# Varying a minibinder against an archaeal NTPase

Our target was an NTPase from Candidatus Bathyarchaeota archaeon, possibly a single domain of that protein.

Target sequence: MGKTTALTKIVNALRREGIKVGGMVTRESRTNGEREGFIVSNLGNGTEGWLAKKGLSYGPQVGKYRVCIKDLESIGVKAILDAIVNAEVVVIDEIGPMELSSASFNGAVLRALESNKTVLGTIHYRTTHPLIHTIKNKETVRIFEVTVNNRNELPNLVTKEILGRTLKN

Starting 76-residue minibinder: MVEFELESGIYPVQIMQDEDGEYFAVLFFRRKKTGNLAVFMIFREDLEEVKEIIREVLEFMIEKRGHLYEPSIYFN

Structure prediction before any mutation:
Amino acid sequence: MGKTTALTKIVNALRREGIKVGGMVTRESRTNGEREGFIVSNLGNGTEGWLAKKGLSYGPQVGKYRVCIKDLESIGVKAILDAIVNAEVVVIDEIGPMELSSASFNGAVLRALESNKTVLGTIHYRTTHPLIHTIKNKETVRIFEVTVNNRNELPNLVTKEILGRTLKN
Amino acid sequence: MVEFELESGIYPVQIMQDEDGEYFAVLFFRRKKTGNLAVFMIFREDLEEVKEIIREVLEFMIEKRGHLYEPSIYFN
């Protein structure tokens, strides 16, 4: 599992350097080898709840699961908003269709990006229904190039870039 | 390397594949006023899905948030 492992390595490395890291993380929840849903966690205080689960009686439906808006907002969105205030790096894991079913989540992502804090996000889904606001934005384009030869280098690369930016006054 | 053509220009992004066959990319954007970063990591089993996600992130961050963020140069 590359995404969760990479994110965990980055968070651990940043914290070892004394960086305050907060925000929202998610993971699968399985019973007897079958995925029953997804857990949302507050990275700052360890509080957990359901992002989505099979068999809920209400909530937006995404695939086989219904989104637990209450937990997403009271735990996940709160984790993002708390991190905007209290952390140096705001983690949003992940930006996907379950999370995007909450207008409060969308607002929290936008506030994080507007906050001047470093944001570390993961995206696992085509965002055909996105956070889009229509803004015309034409500027001279800087050509950039990134090469990552293997996945093992990704956490170190991301950590190094974040440390280089976050430690500056 | 895949070149993504947006209205604002052409953006080369490297897409990698790990030993398990999953495709991944990382996109760095720098906050113009502070230098702080927005970093998006993308992991998918399907190459075309990764390409679509990259295009949408580029459009959002450059075409919509380009007053706040600019793409950042990465090391090789």

Every structure and binding outcome you will meet here was computed, and none was measured.

## 1. E7K

Let's begin in a binder loop, where E7K reversed the charge of a glutamate that had no steady contact with the target. Predicted binding stayed about the same. The lysine found no partner either, so charge probably mattered little here. The starting design remained our incumbent, the best so far.

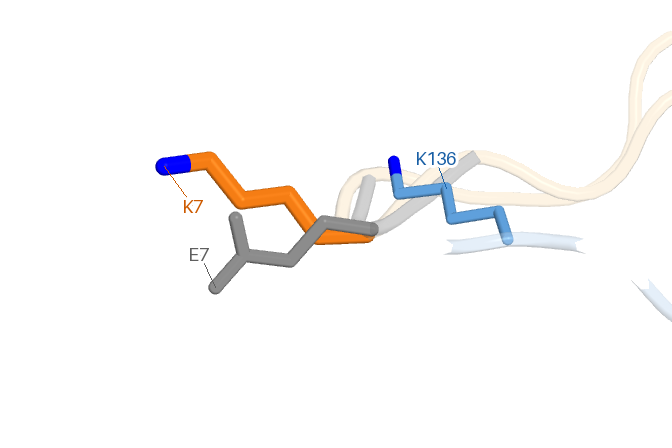
E7K near target K136, with the old binder overlaid on the new pose; close-ups show the old side chain in gray, the new in orange and target residues in blue. Only one of the repeated predictions is pictured each time, with dashes for its possible hydrogen bonds; only those that persist from model to model count as bonds in the text.

## 2. Y11W and K64R

This variant enlarged loop residue Y11, which had no lasting target contact, and swapped K64, a helix 1 residue grazing target L131. Predicted binding hardly moved. The pose shifted, W11 met target V141, and R64 brushed T128 and I132. Perhaps these contacts were too peripheral to count, and neither mutation was kept.

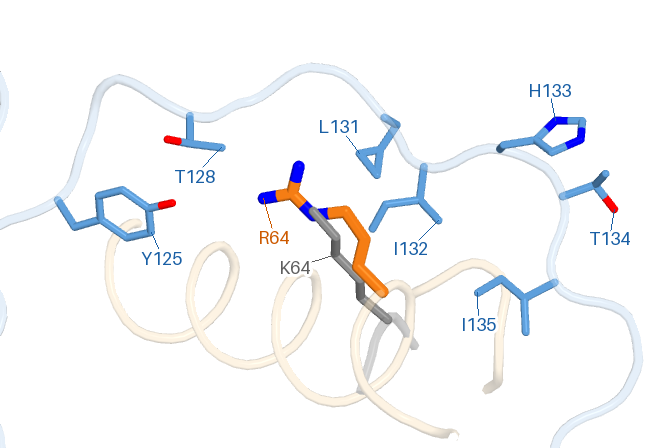
K64R beside target Y125, T128 and L131 through I135.

## 3. E3Y and R65M

Next came E3Y, at a loop position without steady target contact, and R65M, which removed a helix 1 salt bridge to target E114. Predicted binding was stronger, and this variant became the incumbent.

In a shifted pose, Y3 rested against target V141 and M65 against L113. Methionine is flexible and nonpolar, so it plausibly suited that leucine, while an exposed salt bridge often earns little in competition with water. Because the mutations arrived together, we cannot credit either alone.

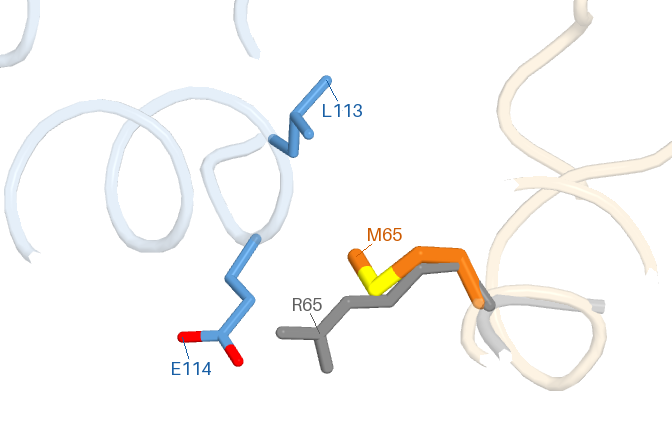
R65M with target L113 and E114, the old binder overlaid on the new pose.

## 4. F40Y and F43L

Now to the binder's strand 3. F40 lay against target I95 and I123. F43 contacted target K3, R151 and L154, and shared a backbone hydrogen bond with I123. With both replaced, predicted binding was weaker, and the incumbent stood.

Y40 kept only I123, and L43 kept only R151, losing the backbone bond too. A hydroxyl may sit poorly among isoleucines, and leucine may be too small to replace the ring; either could explain the loss.

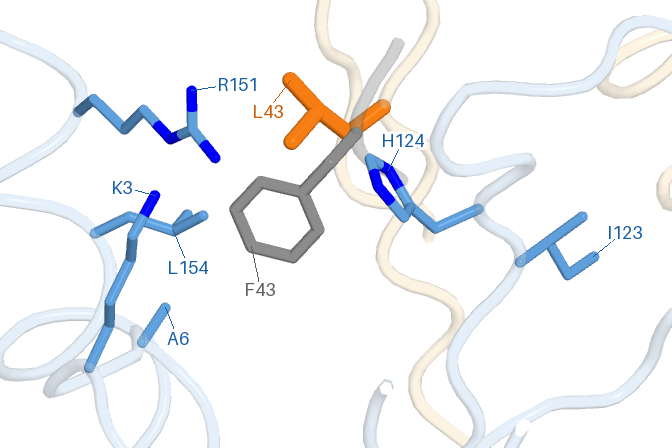
F43L among target K3, A6, I123, H124, R151 and L154.

## 5. R44N

One residue along, binder R44 stretched over target H124, Y125 and R126, hydrogen bonding to the Y125 backbone. Shortening it to asparagine made predicted binding stronger, so R44N joined the incumbent.

Notice that N44 only skimmed H124. Meanwhile, binder E49 gained contact with target R126 and M41 with L120, although F43 lost K3. Removing a long, positive side chain beside R126 may have relieved repulsion and made room for the glutamate.

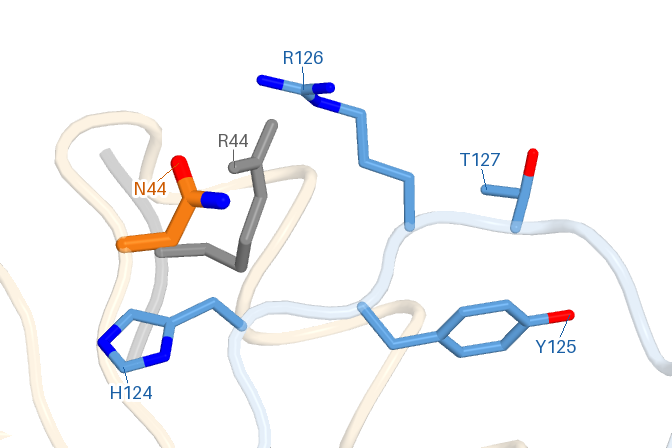
R44N alongside target H124, Y125, R126 and T127.

## 6. R31N

Here was the same substitution on strand 2, where R31 hydrogen bonded to target N116 and the backbone of E114 and S115. This time predicted binding was essentially unchanged. N31 retained only the N116 bond, suggesting that arginine's extra bonds added little. The incumbent kept R31.

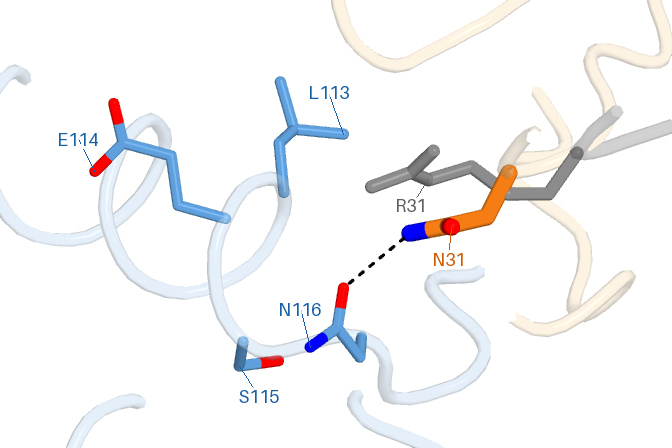
R31N next to target L113, E114, S115 and N116.

## 7. Y3H

Back at binder position 3, the incumbent's tyrosine now touched target F144 and formed a backbone hydrogen bond with R142. Exchanging it for histidine left predicted binding much as it was. H3 held no steady contact, so the tyrosine's contacts appeared dispensable by this stage, though Y3 stayed in the design.

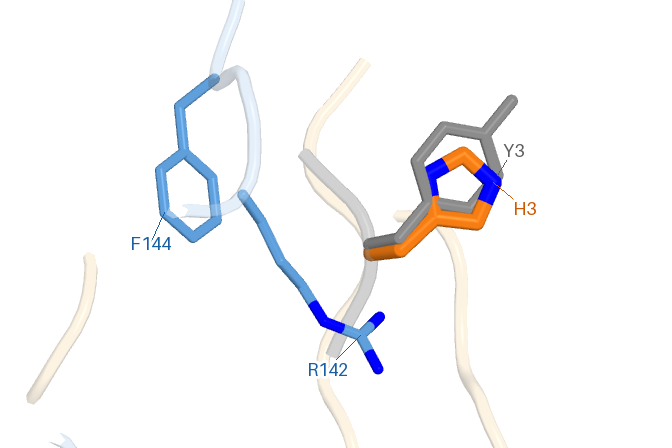
Y3H with target R142 and F144.

## 8. E5K

In the same loop, E5K flipped the charge of a residue that brushed target E139, T140 and R142. We saw no real change in predicted binding. K5 leaned on target V141, and the nearby mix of charges may have favored neither sign. The mutation was not kept.

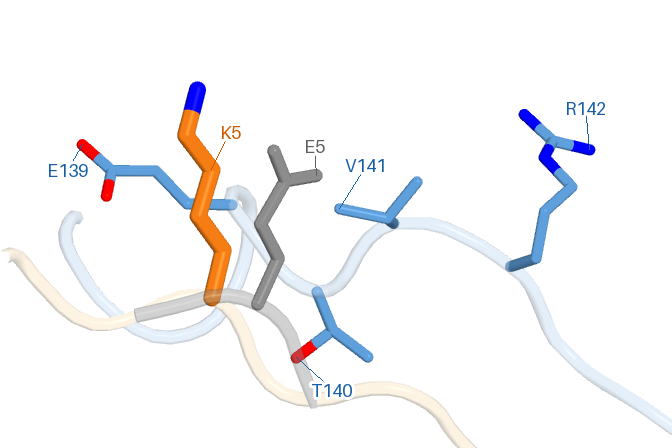
E5K near target E139, T140, V141 and R142.

## 9. E22L and E49R

This variant replaced two acids: E22 on strand 2, salt bridged to target K3 and R151, and E49 on helix 1, lying against target R126. Predicted binding held level, leaving the incumbent in place.

L22 just reached target G2 and H124, and R49 had no steady contact. Binder I42 picked up target I123, while F43 traded R151 for K3. Such rearrangements may have compensated, or the acids may have contributed little.

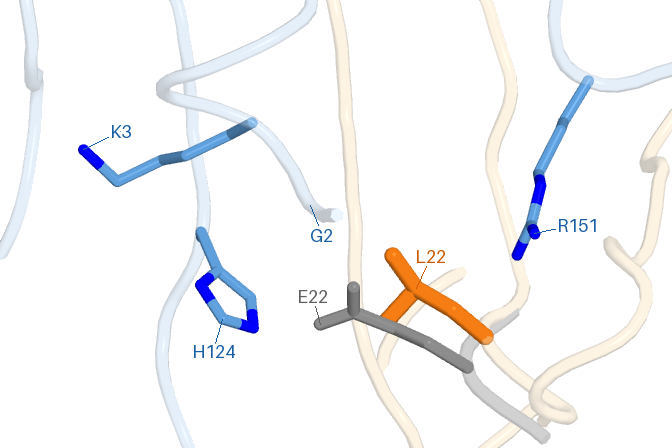
E22L with target G2, K3, H124 and R151.

## 10. D18Y

Binder D18, on strand 1, also pressed against target R151 and formed a salt bridge with it. With tyrosine there, predicted binding was about equal, and D18 was retained. Y18 still lay against R151, although binder E22 and F43 lost their contacts with it. An aromatic ring can pair well with arginine, which may have offset those losses.

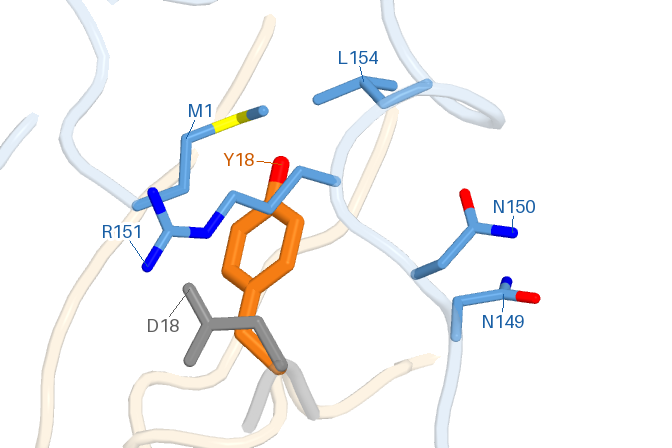
D18Y among target M1, N149, N150, R151 and L154.

## 11. E48D

E48D trimmed a helix 1 glutamate that had no persistent target contact. It made no appreciable difference to predicted binding. D48 carried the same charge and was just as unengaged, which probably explains the result. The incumbent stayed.

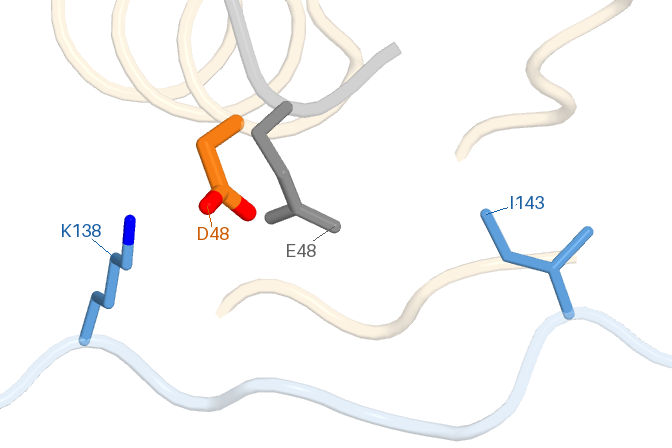
E48D in the vicinity of target K138 and I143.

## 12. E7Y and V26F

Two aromatic rings came in together, one at the unengaged loop residue E7 and one at V26, which sat against target L154 from strand 2. Predicted binding came out weaker, and both were dropped.

Y7 made no steady contact. F26 reached both L154 and V158, but binder F28 lost target E161, M16 lost N149, and L37 lost its backbone bond to T118, despite some gains elsewhere. The larger ring may have crowded the target helix, though this variant did not test it separately.

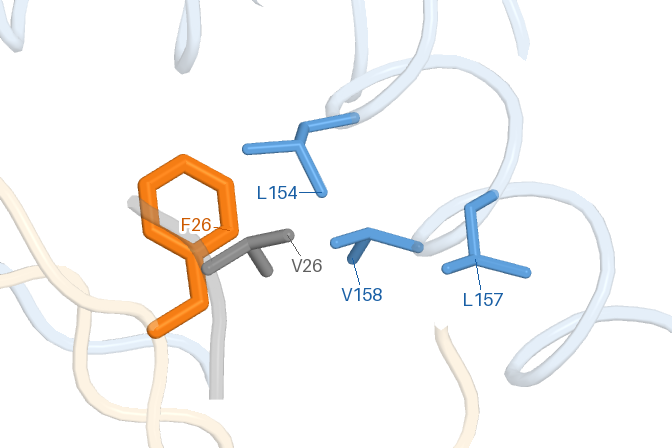
V26F facing target L154, L157 and V158.

## 13. F4P

Binder F4, in the N-terminal loop, rested on target V141. Proline took its place, and predicted binding was stronger. F4P was carried into the incumbent.

P4 itself had no steady target contact. Instead, binder L58 took up V141, binder I10 met target R142, and binder P12 met F144. The benefit was probably indirect: proline restricts the backbone, and removing the ring may have opened this surface to other residues.

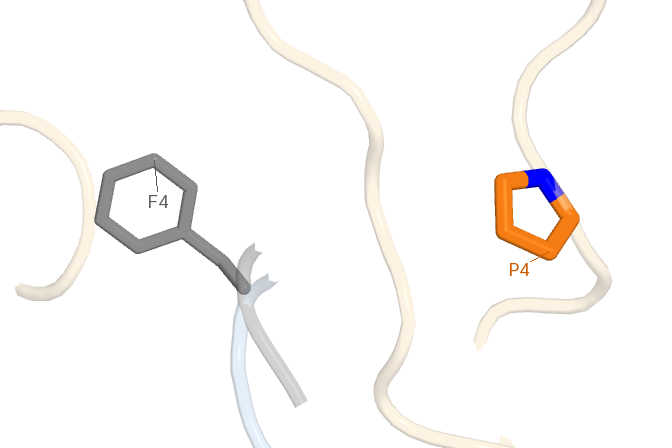
F4P, with the old binder overlaid on the new pose and no target residue close enough to draw.

## 14. I42K and R55K

This variant put lysines at I42, on strand 3, and R55, on helix 1, which lightly touched target I123 and V141 respectively. The result was weaker predicted binding, so the incumbent held.

K42 hydrogen bonded to the target's H124 backbone, and K55 grazed I143. Binder V57 gained target I123, but binder I10 lost R142, M16 lost N149, and M41 lost L7. A charge beside nonpolar I123 may have unsettled the fit, although R55K could share the blame.

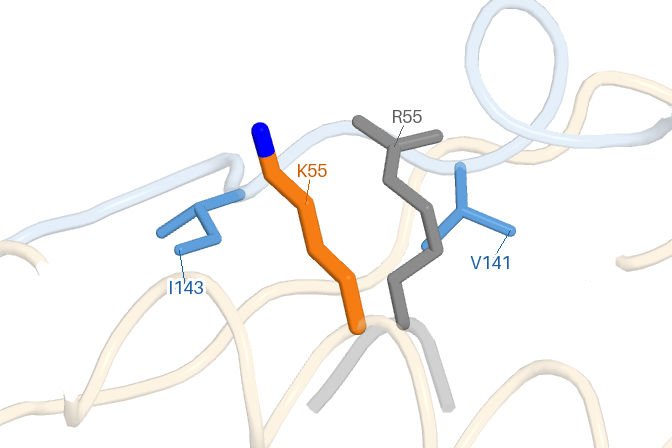
R55K near target V141 and I143.

## 15. E49Y and E52Q

Both of these helix 1 glutamates lay against target R126, with E49 forming a salt bridge. Neutralizing the pair left predicted binding roughly where it had been. Y49 had no steady contact and Q52 only skimmed R126, suggesting that this charge pairing was optional. Neither mutation was adopted.

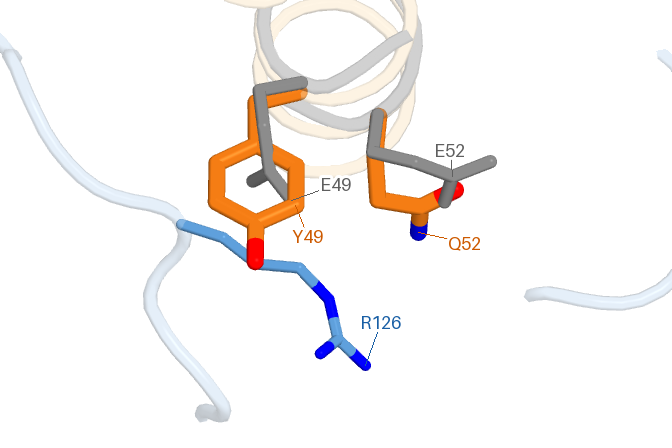
E49Y and E52Q with target R126.

## 16. L68I

L68I changed the branching of a helix 1 side chain that contacted target E114. Predicted binding was comparable to the incumbent's. I68 kept that contact, as seems reasonable for a residue of equal size, while hydrogen bonds from binder R31 and N36 rearranged. L68 stayed.

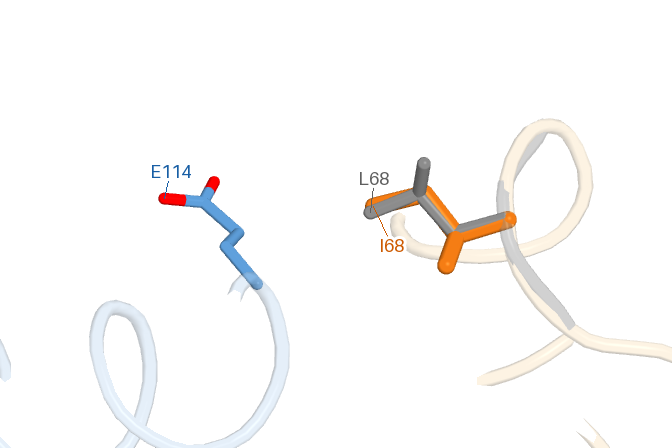
L68I beside target E114.

## What this target wants from a binder

The best design overall carried E3Y, F4P, R44N and R65M. Its predicted binding was far stronger than the starting design's, and its interface was modelled with confidence.

Final sequence: MVYPELESGIYPVQIMQDEDGEYFAVLFFRRKKTGNLAVFMIFNEDLEEVKEIIREVLEFMIEKMGHLYEPSIYFN

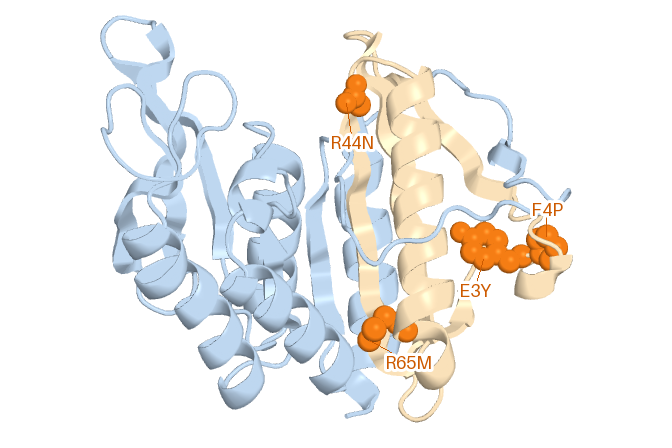
The whole final complex, with the target in pale blue, the binder in pale orange and side chains that differ from the start as orange spheres.

So what should you take away? The predictions favored a binder whose strand 3 paired with the target's backbone, running L37, V39, M41 and F43 along target V119, G121 and I123. Nonpolar side chains accompanied that pairing: M41 reached target L7, I10, L120, T122, L154 and V158, with F40 against I95 and I123 and F43 against R151 and L154. Binder I15 and Q17 added backbone bonds to target T147 and N149.

Around that strand, the favored design covered nonpolar patches with nonpolar residues. Binder F24, V26 and F28 faced the target helix bearing L154 and V158, while F60, M61, M65 and Y69 gathered around target L113. Many of these positions were never varied, so their importance is inferred from their contacts.

The predictions also preferred asparagine to arginine at binder position 44, near target R126, and proline to phenylalanine at position 4. They tolerated losing salt bridges to target R126 and R151, and were indifferent to charge reversals at binder positions 5 and 7.

They argued against replacing F40 and F43 with tyrosine and leucine, and cautioned against bulk at position 26 or lysine at 42, though each of these came from a paired change. Above all, they favored preserving the central strand's fit, since an extra contact at a mutated residue was no guarantee of stronger predicted binding.